# Swapping residues in a nanobody against a PaaI family thioesterase

The target is a PaaI family thioesterase from Oceanicaulis.

Target sequence: MSLDIRLDAMRAELDGAVSRDTFWAKLKARIAILEEDRAVLDLAPAGSRCNLAGVVHGGESAAMLDQTCGLAANATAEGRWVTGKAELVYRAPVPGQTVIICEARVTHRTGRQARVEGTVRAVDDDTALVTARMTFIRLREQN

Starting nanobody: DVQLQASGGGSVQAGGSLRLSCVASQNLPDNSIVGWYRQVPGSQRERVALIYRDYIDYAGSVEGRFTISRDNAKNSIYLQMNNLKPEDSAVYYCRAGLDNIYWGQGTQVTVSS

A model of the two together, with the target as the first chain:
């Protein structure tokens, strides 16, 4: 299956998931880039992502990173790749009133594991606010 | 690669207006962050304004006086600068991209009191 066909299939699956009360639908993210071993999502400001102090909740940042890194690991790869390990560093507060950019890139892949690096930043600042180093594991089941 | 050509700078008296233009060599998709930055000698380049999709943001020092816009049909980004102050004097650079960042060569704006 060509890379373009796999990418189109992933986009169609995500579009279909919006109406089915999935985590993807809850996240309210948009795809900015989806290509081989790489994904970028953007997310509009929403109060429902924020803690009591008005900054994005650390759990929301973790979810954004897991989703974005998972897309990078799965979009064009054979098999199904699921989160095995996540290491996150919360470097600075993520503002709740701006567009958020979440980027992910596979940095190393074997037949069984994919290492993925991700970042969260505000659209108006190139500074990484939360970073992730993740390991995705290829499932043995072939359905 | 995208090439950006900035123009429209010049000298004006305080209170005056200028309009900067930036023409891209290729289409700028909606997932490109487009914007204007400025730099005075000896300082870091600072954000003036940006557009990302339907989101627009301005630096506090220019809000209400400057307006950023884009014309996708002309591959162009504009900065309308009104009520200019001497503190606005700088080289203005346009920027485009999301992960690959492209910069224009800059255009000088000089505001005299």

Every structure and binding outcome here is predicted by computer rather than measured.

1. What happens if the binder takes Asp54 to Ser and Arg95 to Leu? Asp54 grazes target Arg30, and Arg95 forms a salt bridge with target Asp126. Prediction: The variant is predicted to bind worse than the starting design, which remains the template, the best design so far. Ser54 makes no lasting contact and Leu95 only brushes target Asp124. Neighbouring contacts rearrange too, so the cause is unclear.

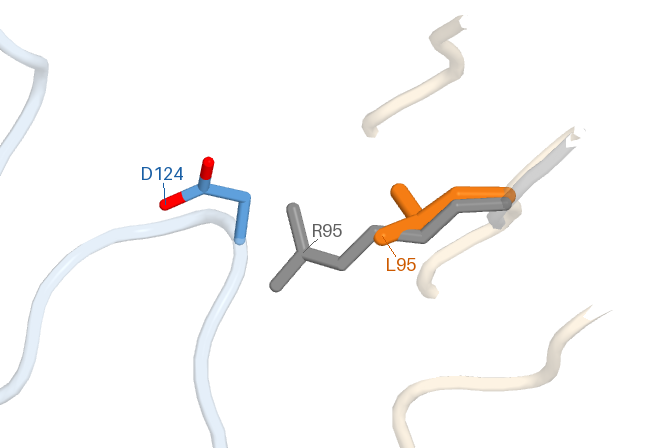
Arg95 to Leu near target Asp124, with the old binder overlaid on the new pose (old side chain gray, new orange, target blue). Throughout, dashed lines are the polar contacts of just the one model drawn; a bond that most other predictions lack is treated as absent in the text.

2. What about Tyr52 to Leu with Ile101 to Thr in the binder? Tyr52 hydrogen-bonds to target Asp42 and lies against the target's Val99, Ile101 and Val123; the binder's own Ile101 has no stable contact. Prediction: This pair is predicted to bind worse. Leu52 reaches only target Asp42 and Val99, without the hydrogen bond, suggesting that tyrosine's ring and hydroxyl are both useful.

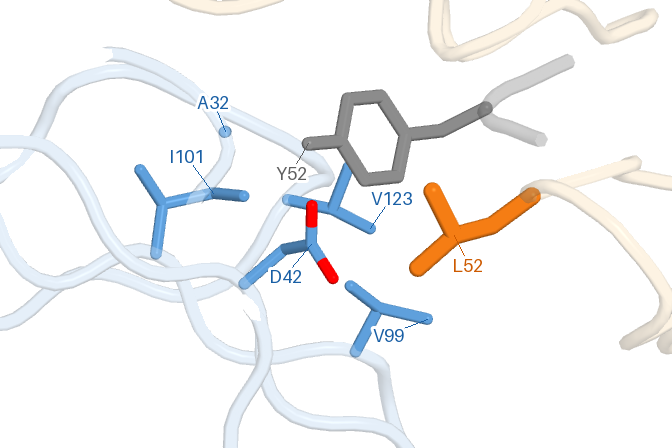
Tyr52 to Leu beside target Asp42, Val99, Ile101 and Val123.

3. How does Leu98 to Ser fare alone? The binder's leucine rests on target Ile33, Val40 and Ile101, with a backbone hydrogen bond to target Arg121. Prediction: It is predicted to bind far worse. Ser98 loses these contacts and the binder shifts. Serine is probably too small and polar to cover this hydrophobic patch.

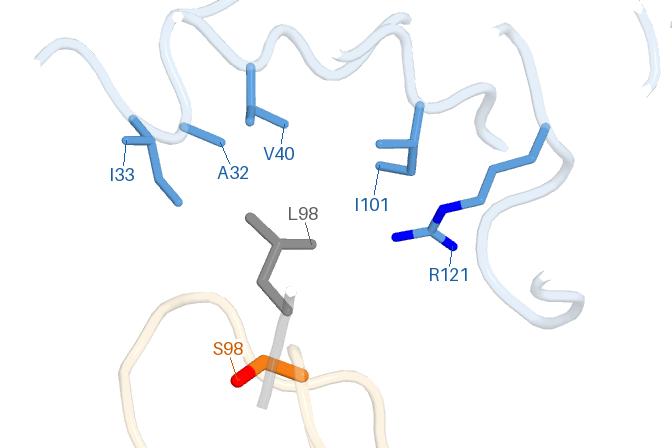
Leu98 to Ser near target Ile33, Val40, Ile101 and Arg121.

4. What does Asp57 to Lys do? The binder's Asp57 sits near target Asp124, another negative charge. Prediction: The variant is predicted to bind better and becomes the template. Lys57 forms a salt bridge with target Asp124, likely turning repulsion into attraction. Binder Arg47 gains a hydrogen bond to that aspartate's backbone, while Leu98 loses its bond to target Arg121.

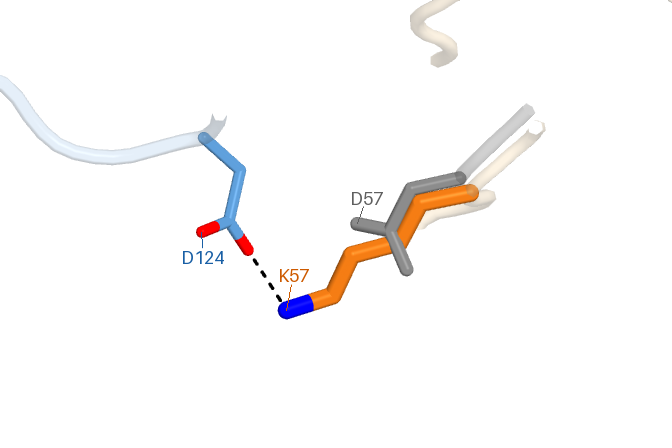
Asp57 to Lys beside target Asp124.

5. What follows from Tyr52 to Asn with Lys57 to Ile? Tyr52 spans target Asp42 and nearby hydrophobic residues, while Lys57 pairs with target Asp124. Prediction: The result is predicted to bind far worse. In a shifted pose, Asn52 bonds to target Asp42 and touches Arg30, and Ile57 meets target Pro45 and Val99. Both salt bridges to target Asp124, from binder positions 47 and 57, disappear, a plausible part of the cost.

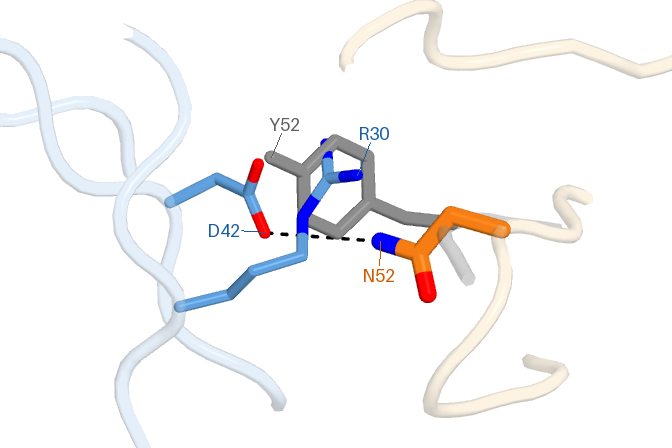
Tyr52 to Asn near target Arg30 and Asp42, with the old binder overlaid on the new pose.

6. How do Asp54 to Gln and Arg95 to His compare with the template? There, Asp54 skims target Arg30 and Arg95 pairs with target Asp126. Prediction: This variant is predicted to bind worse. Gln54 still skims the arginine, but His95 finds no regular partner. The missing salt bridge may contribute, though neither swap is tested alone.

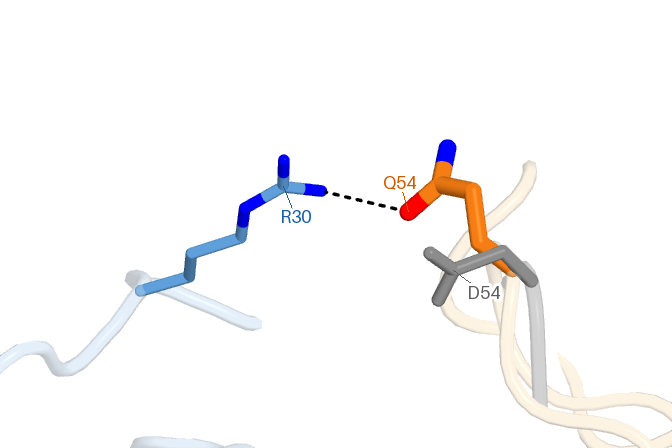
Asp54 to Gln beside target Arg30.

7. What if Tyr52 to His accompanies Arg53 to Lys? Both old residues engage target Asp42, and Arg53 also hydrogen-bonds to the backbone of target Ile31. Prediction: Despite the similar chemistry, the variant is predicted to bind far worse. Both new residues keep their links to target Asp42, but His52 loses target Val99 and Ile101, and Lys53 lacks the backbone bond. Satisfying the aspartate alone seems insufficient.

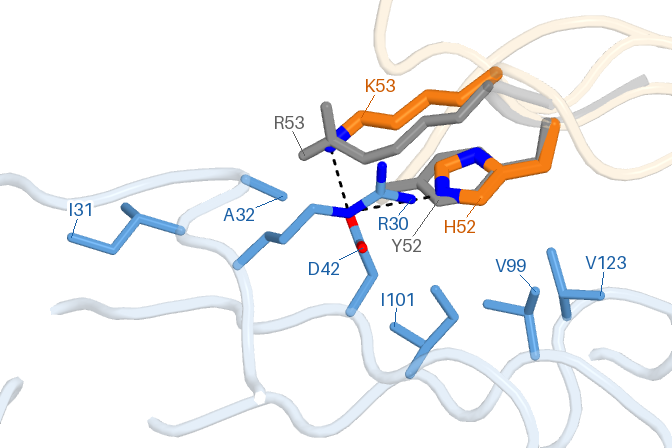
Tyr52 to His and Arg53 to Lys around target Ile31, Asp42, Val99 and Ile101.

8. Where do Arg53 to Gln and Tyr55 to Glu lead? Arg53 forms a salt bridge with target Asp42; Tyr55 hydrogen-bonds to target Thr98 and covers target Val99 and Val123. Prediction: The combination is predicted to bind far worse. Gln53 touches only target Arg30, and Glu55 hardly reaches target Thr98 and Val99. Losing polar bonds and aromatic packing together probably explains the drop.

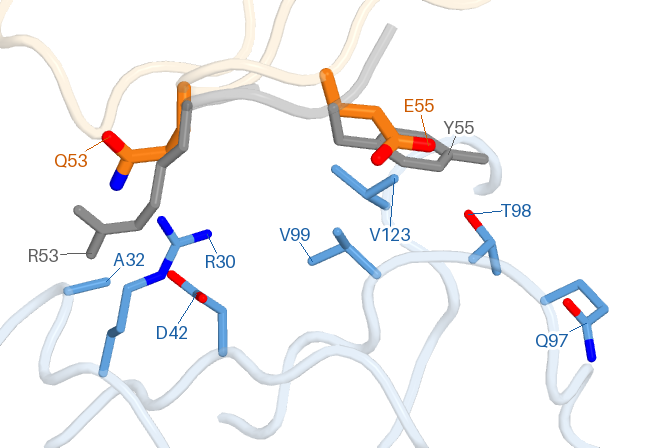
Arg53 to Gln and Tyr55 to Glu near target Arg30, Asp42, Thr98 and Val99.

9. What comes of Asp54 to Glu with Leu98 to Pro? In this template, Asp54 brushes target Arg30 and Leu98 leans on target Ile33. Prediction: It is predicted to bind worse. Glu54 gains a salt bridge with target Arg30, but Pro98 makes no sustained contact. The lost hydrophobic packing may outweigh the new charge pair.

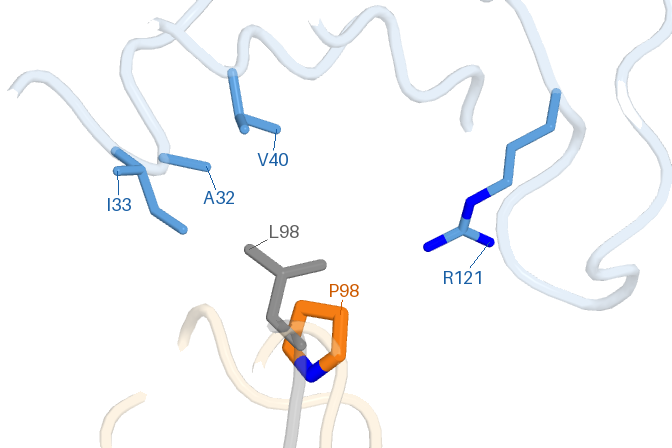
Leu98 to Pro near target Ala32, Ile33, Val40 and Arg121.

10. How does the binder respond to Ile33 to Glu and Leu98 to Ala? Its Ile33 touches target Val123, while Leu98 touches the target's Ile33. Prediction: With both swaps, it is predicted to bind worse. Glu33 keeps the valine contact, adding a salt bridge to target Arg121 and a hydrogen bond to target Asp124's backbone. Ala98 falls out of contact, and Arg95 loses target Asp126. The new polar bonds apparently cannot compensate.

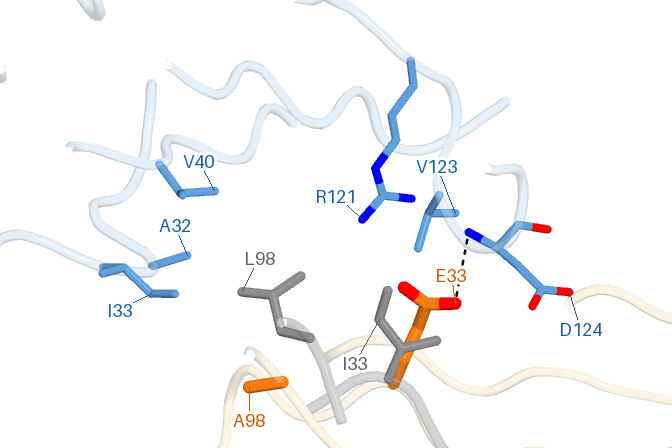
Binder Ile33 to Glu and Leu98 to Ala near target Ile33, Arg121, Val123 and Asp124.

11. What about Asn31 to Val with Leu98 to Phe? Asn31 touches target Ala32 and hydrogen-bonds to its backbone; Leu98 rests on target Ile33. Prediction: This variant is predicted to bind better, and both swaps enter the template. Val31 keeps only the packing, while Phe98 spreads across target Ile33, Val40 and Ile101. The larger ring plausibly fills that patch, though its effect is not isolated. Arg95 loses its salt bridge to target Asp126, which therefore looks dispensable.

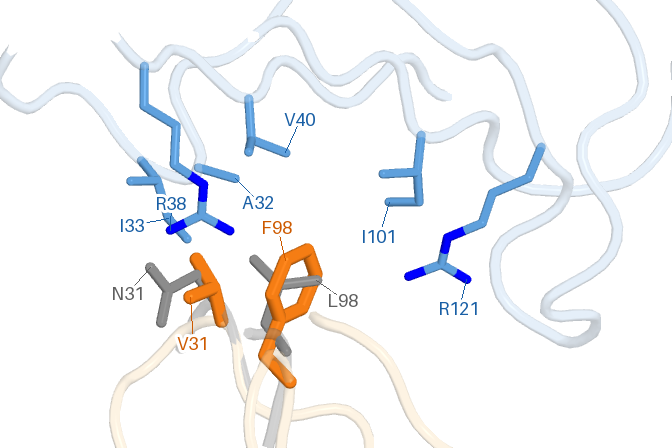
Leu98 to Phe and Asn31 to Val near target Ala32, Ile33, Val40 and Ile101.

12. What is the effect of Tyr55 to Asn with Phe98 to Leu? Tyr55 contacts target Thr98, Val99 and Val123, and Phe98 covers its hydrophobic patch. Prediction: The pair is predicted to bind far worse. Asn55 retains only target Val99. Leu98 regains the backbone bond to target Arg121 but misses target Ile101. Both smaller side chains cover less surface, a likely reason.

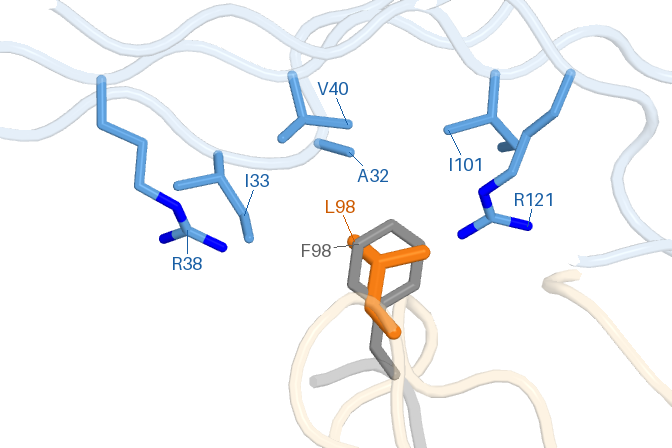
Phe98 to Leu beside target Ile33, Val40, Ile101 and Arg121.

13. How do Val31 to Asn and Val34 to Leu fare together? Val31 sits against target Ala32, and binder Val34 has no consistent target contact. Prediction: The variant is predicted to bind better and takes over as the template. Asn31 restores the hydrogen bond to target Ala32's backbone, which may help. Leu34 still makes no regular contact, so any contribution from it is presumably indirect.

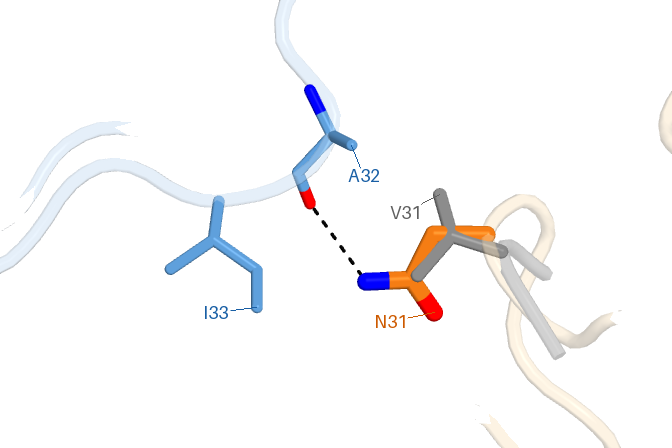
Val31 to Asn beside target Ala32 and Ile33.

14. What happens with Leu50 to Met and Phe98 to Gly? Leu50 lies against target Asp124, and Phe98 against target Ile33, Val40 and Ile101. Prediction: This version is predicted to bind far worse. Met50 only grazes target Val123 and Asp124, and Gly98 has no side chain to offer. Uncovering the hydrophobic patch is probably a major cost.

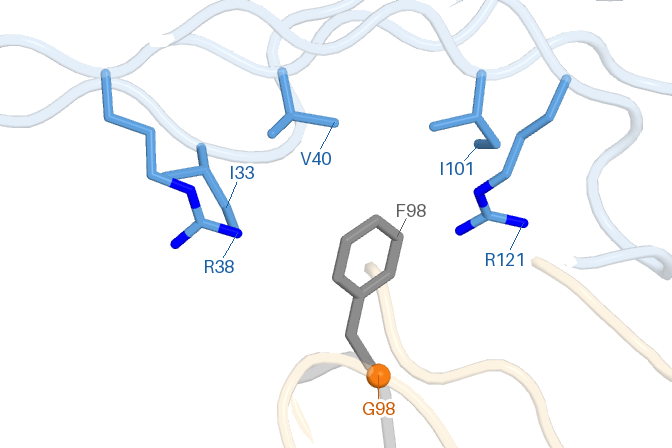
Phe98 to Gly near target Ile33, Val40 and Ile101.

15. What if Tyr52 to Ile joins Arg53 to Glu? Both old residues bond to target Asp42, with Arg53 also near the positive target Arg30. Prediction: The variant is predicted to bind far worse. No reliable pose emerges, so its contacts are unknown. Plausibly, Glu53 repels target Asp42 while Ile52 cannot hydrogen-bond to it.

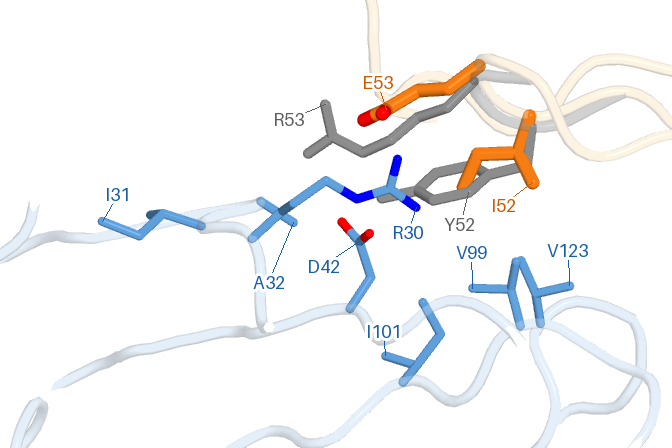
Tyr52 to Ile and Arg53 to Glu overlaid on the template's pose, near target Arg30 and Asp42.

16. How does Leu50 to Ile with Tyr52 to Asn turn out? Leu50 touches target Asp124; Tyr52 contacts target Asp42, Val99, Ile101 and Val123. Prediction: It is predicted to bind far worse. Ile50 preserves its contact, but Asn52 keeps only target Val123, and binder Asp54 loses the salt bridge it makes to target Arg30 in this template. The missing tyrosine is the likelier cause.

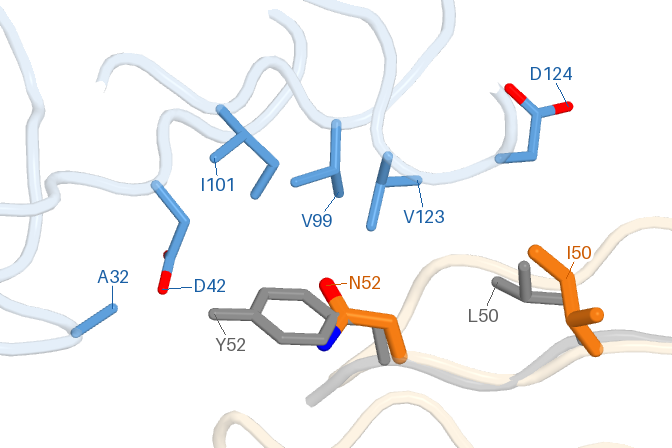
Tyr52 to Asn and Leu50 to Ile near target Asp42, Val123 and Asp124.

17. What do Lys57 to Asp and Phe98 to Leu do together? Lys57 pairs with target Asp124, and Phe98 spans three hydrophobic target residues. Prediction: With these starting residues restored, the nanobody is predicted to bind far worse. Asp57 again faces a like charge, and Leu98 reaches only target Ile33. Repulsion and reduced packing probably both contribute.

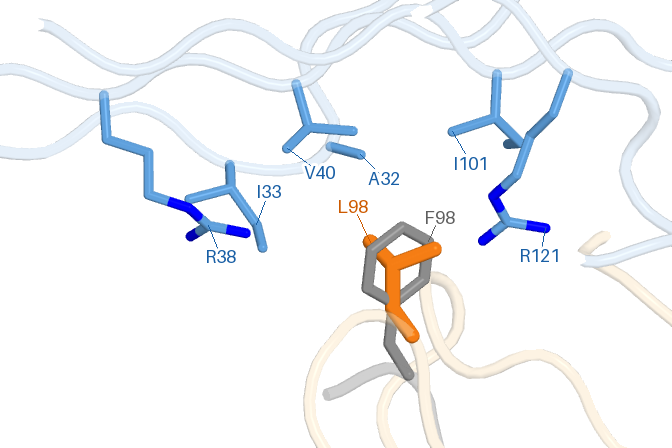
Phe98 to Leu near target Ile33, Val40 and Ile101.

The best design overall is variant 13, which carries Val34 to Leu, Asp57 to Lys and Leu98 to Phe. It is predicted to bind far better than the start, with a confidently modelled interface.

Final sequence: DVQLQASGGGSVQAGGSLRLSCVASQNLPDNSILGWYRQVPGSQRERVALIYRDYIKYAGSVEGRFTISRDNAKNSIYLQMNNLKPEDSAVYYCRAGFDNIYWGQGTQVTVSS

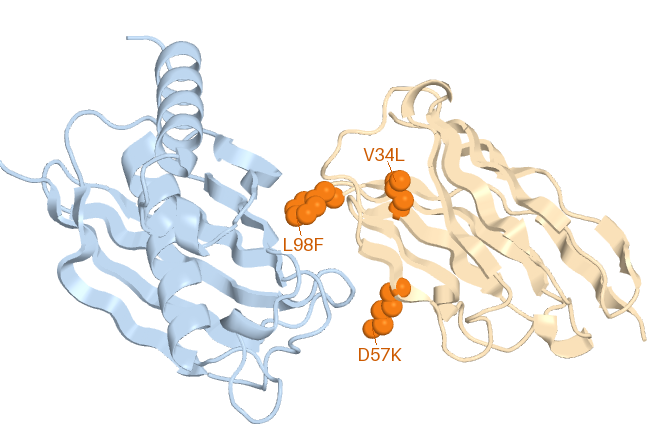
The final complex, with the target pale blue, the binder pale orange and the changed side chains as orange spheres.

The predictions favor a large hydrophobic side chain at binder position 98, with phenylalanine the best tried, over target Ile33, Val40 and Ile101. They also favor positive charge around target Asp124, supplied by binder Lys57 and Arg47. Lys57 is the only gain shown by a single swap.

Binder Tyr52 and Tyr55 appear to suit their sites by combining ring packing with hydrogen bonds to target Asp42 and Thr98, respectively, while binder Arg53 links target Asp42 to the backbone of target Ile31. Every variant replacing one of these three is predicted to bind worse, although each carries two swaps. Binder Asn31 and Leu34 are favored as a pair.

The predictions argue against small residues or proline at binder position 98, negative charge facing target Asp124 or Asp42, and giving up hydrophobic coverage in exchange for extra salt bridges.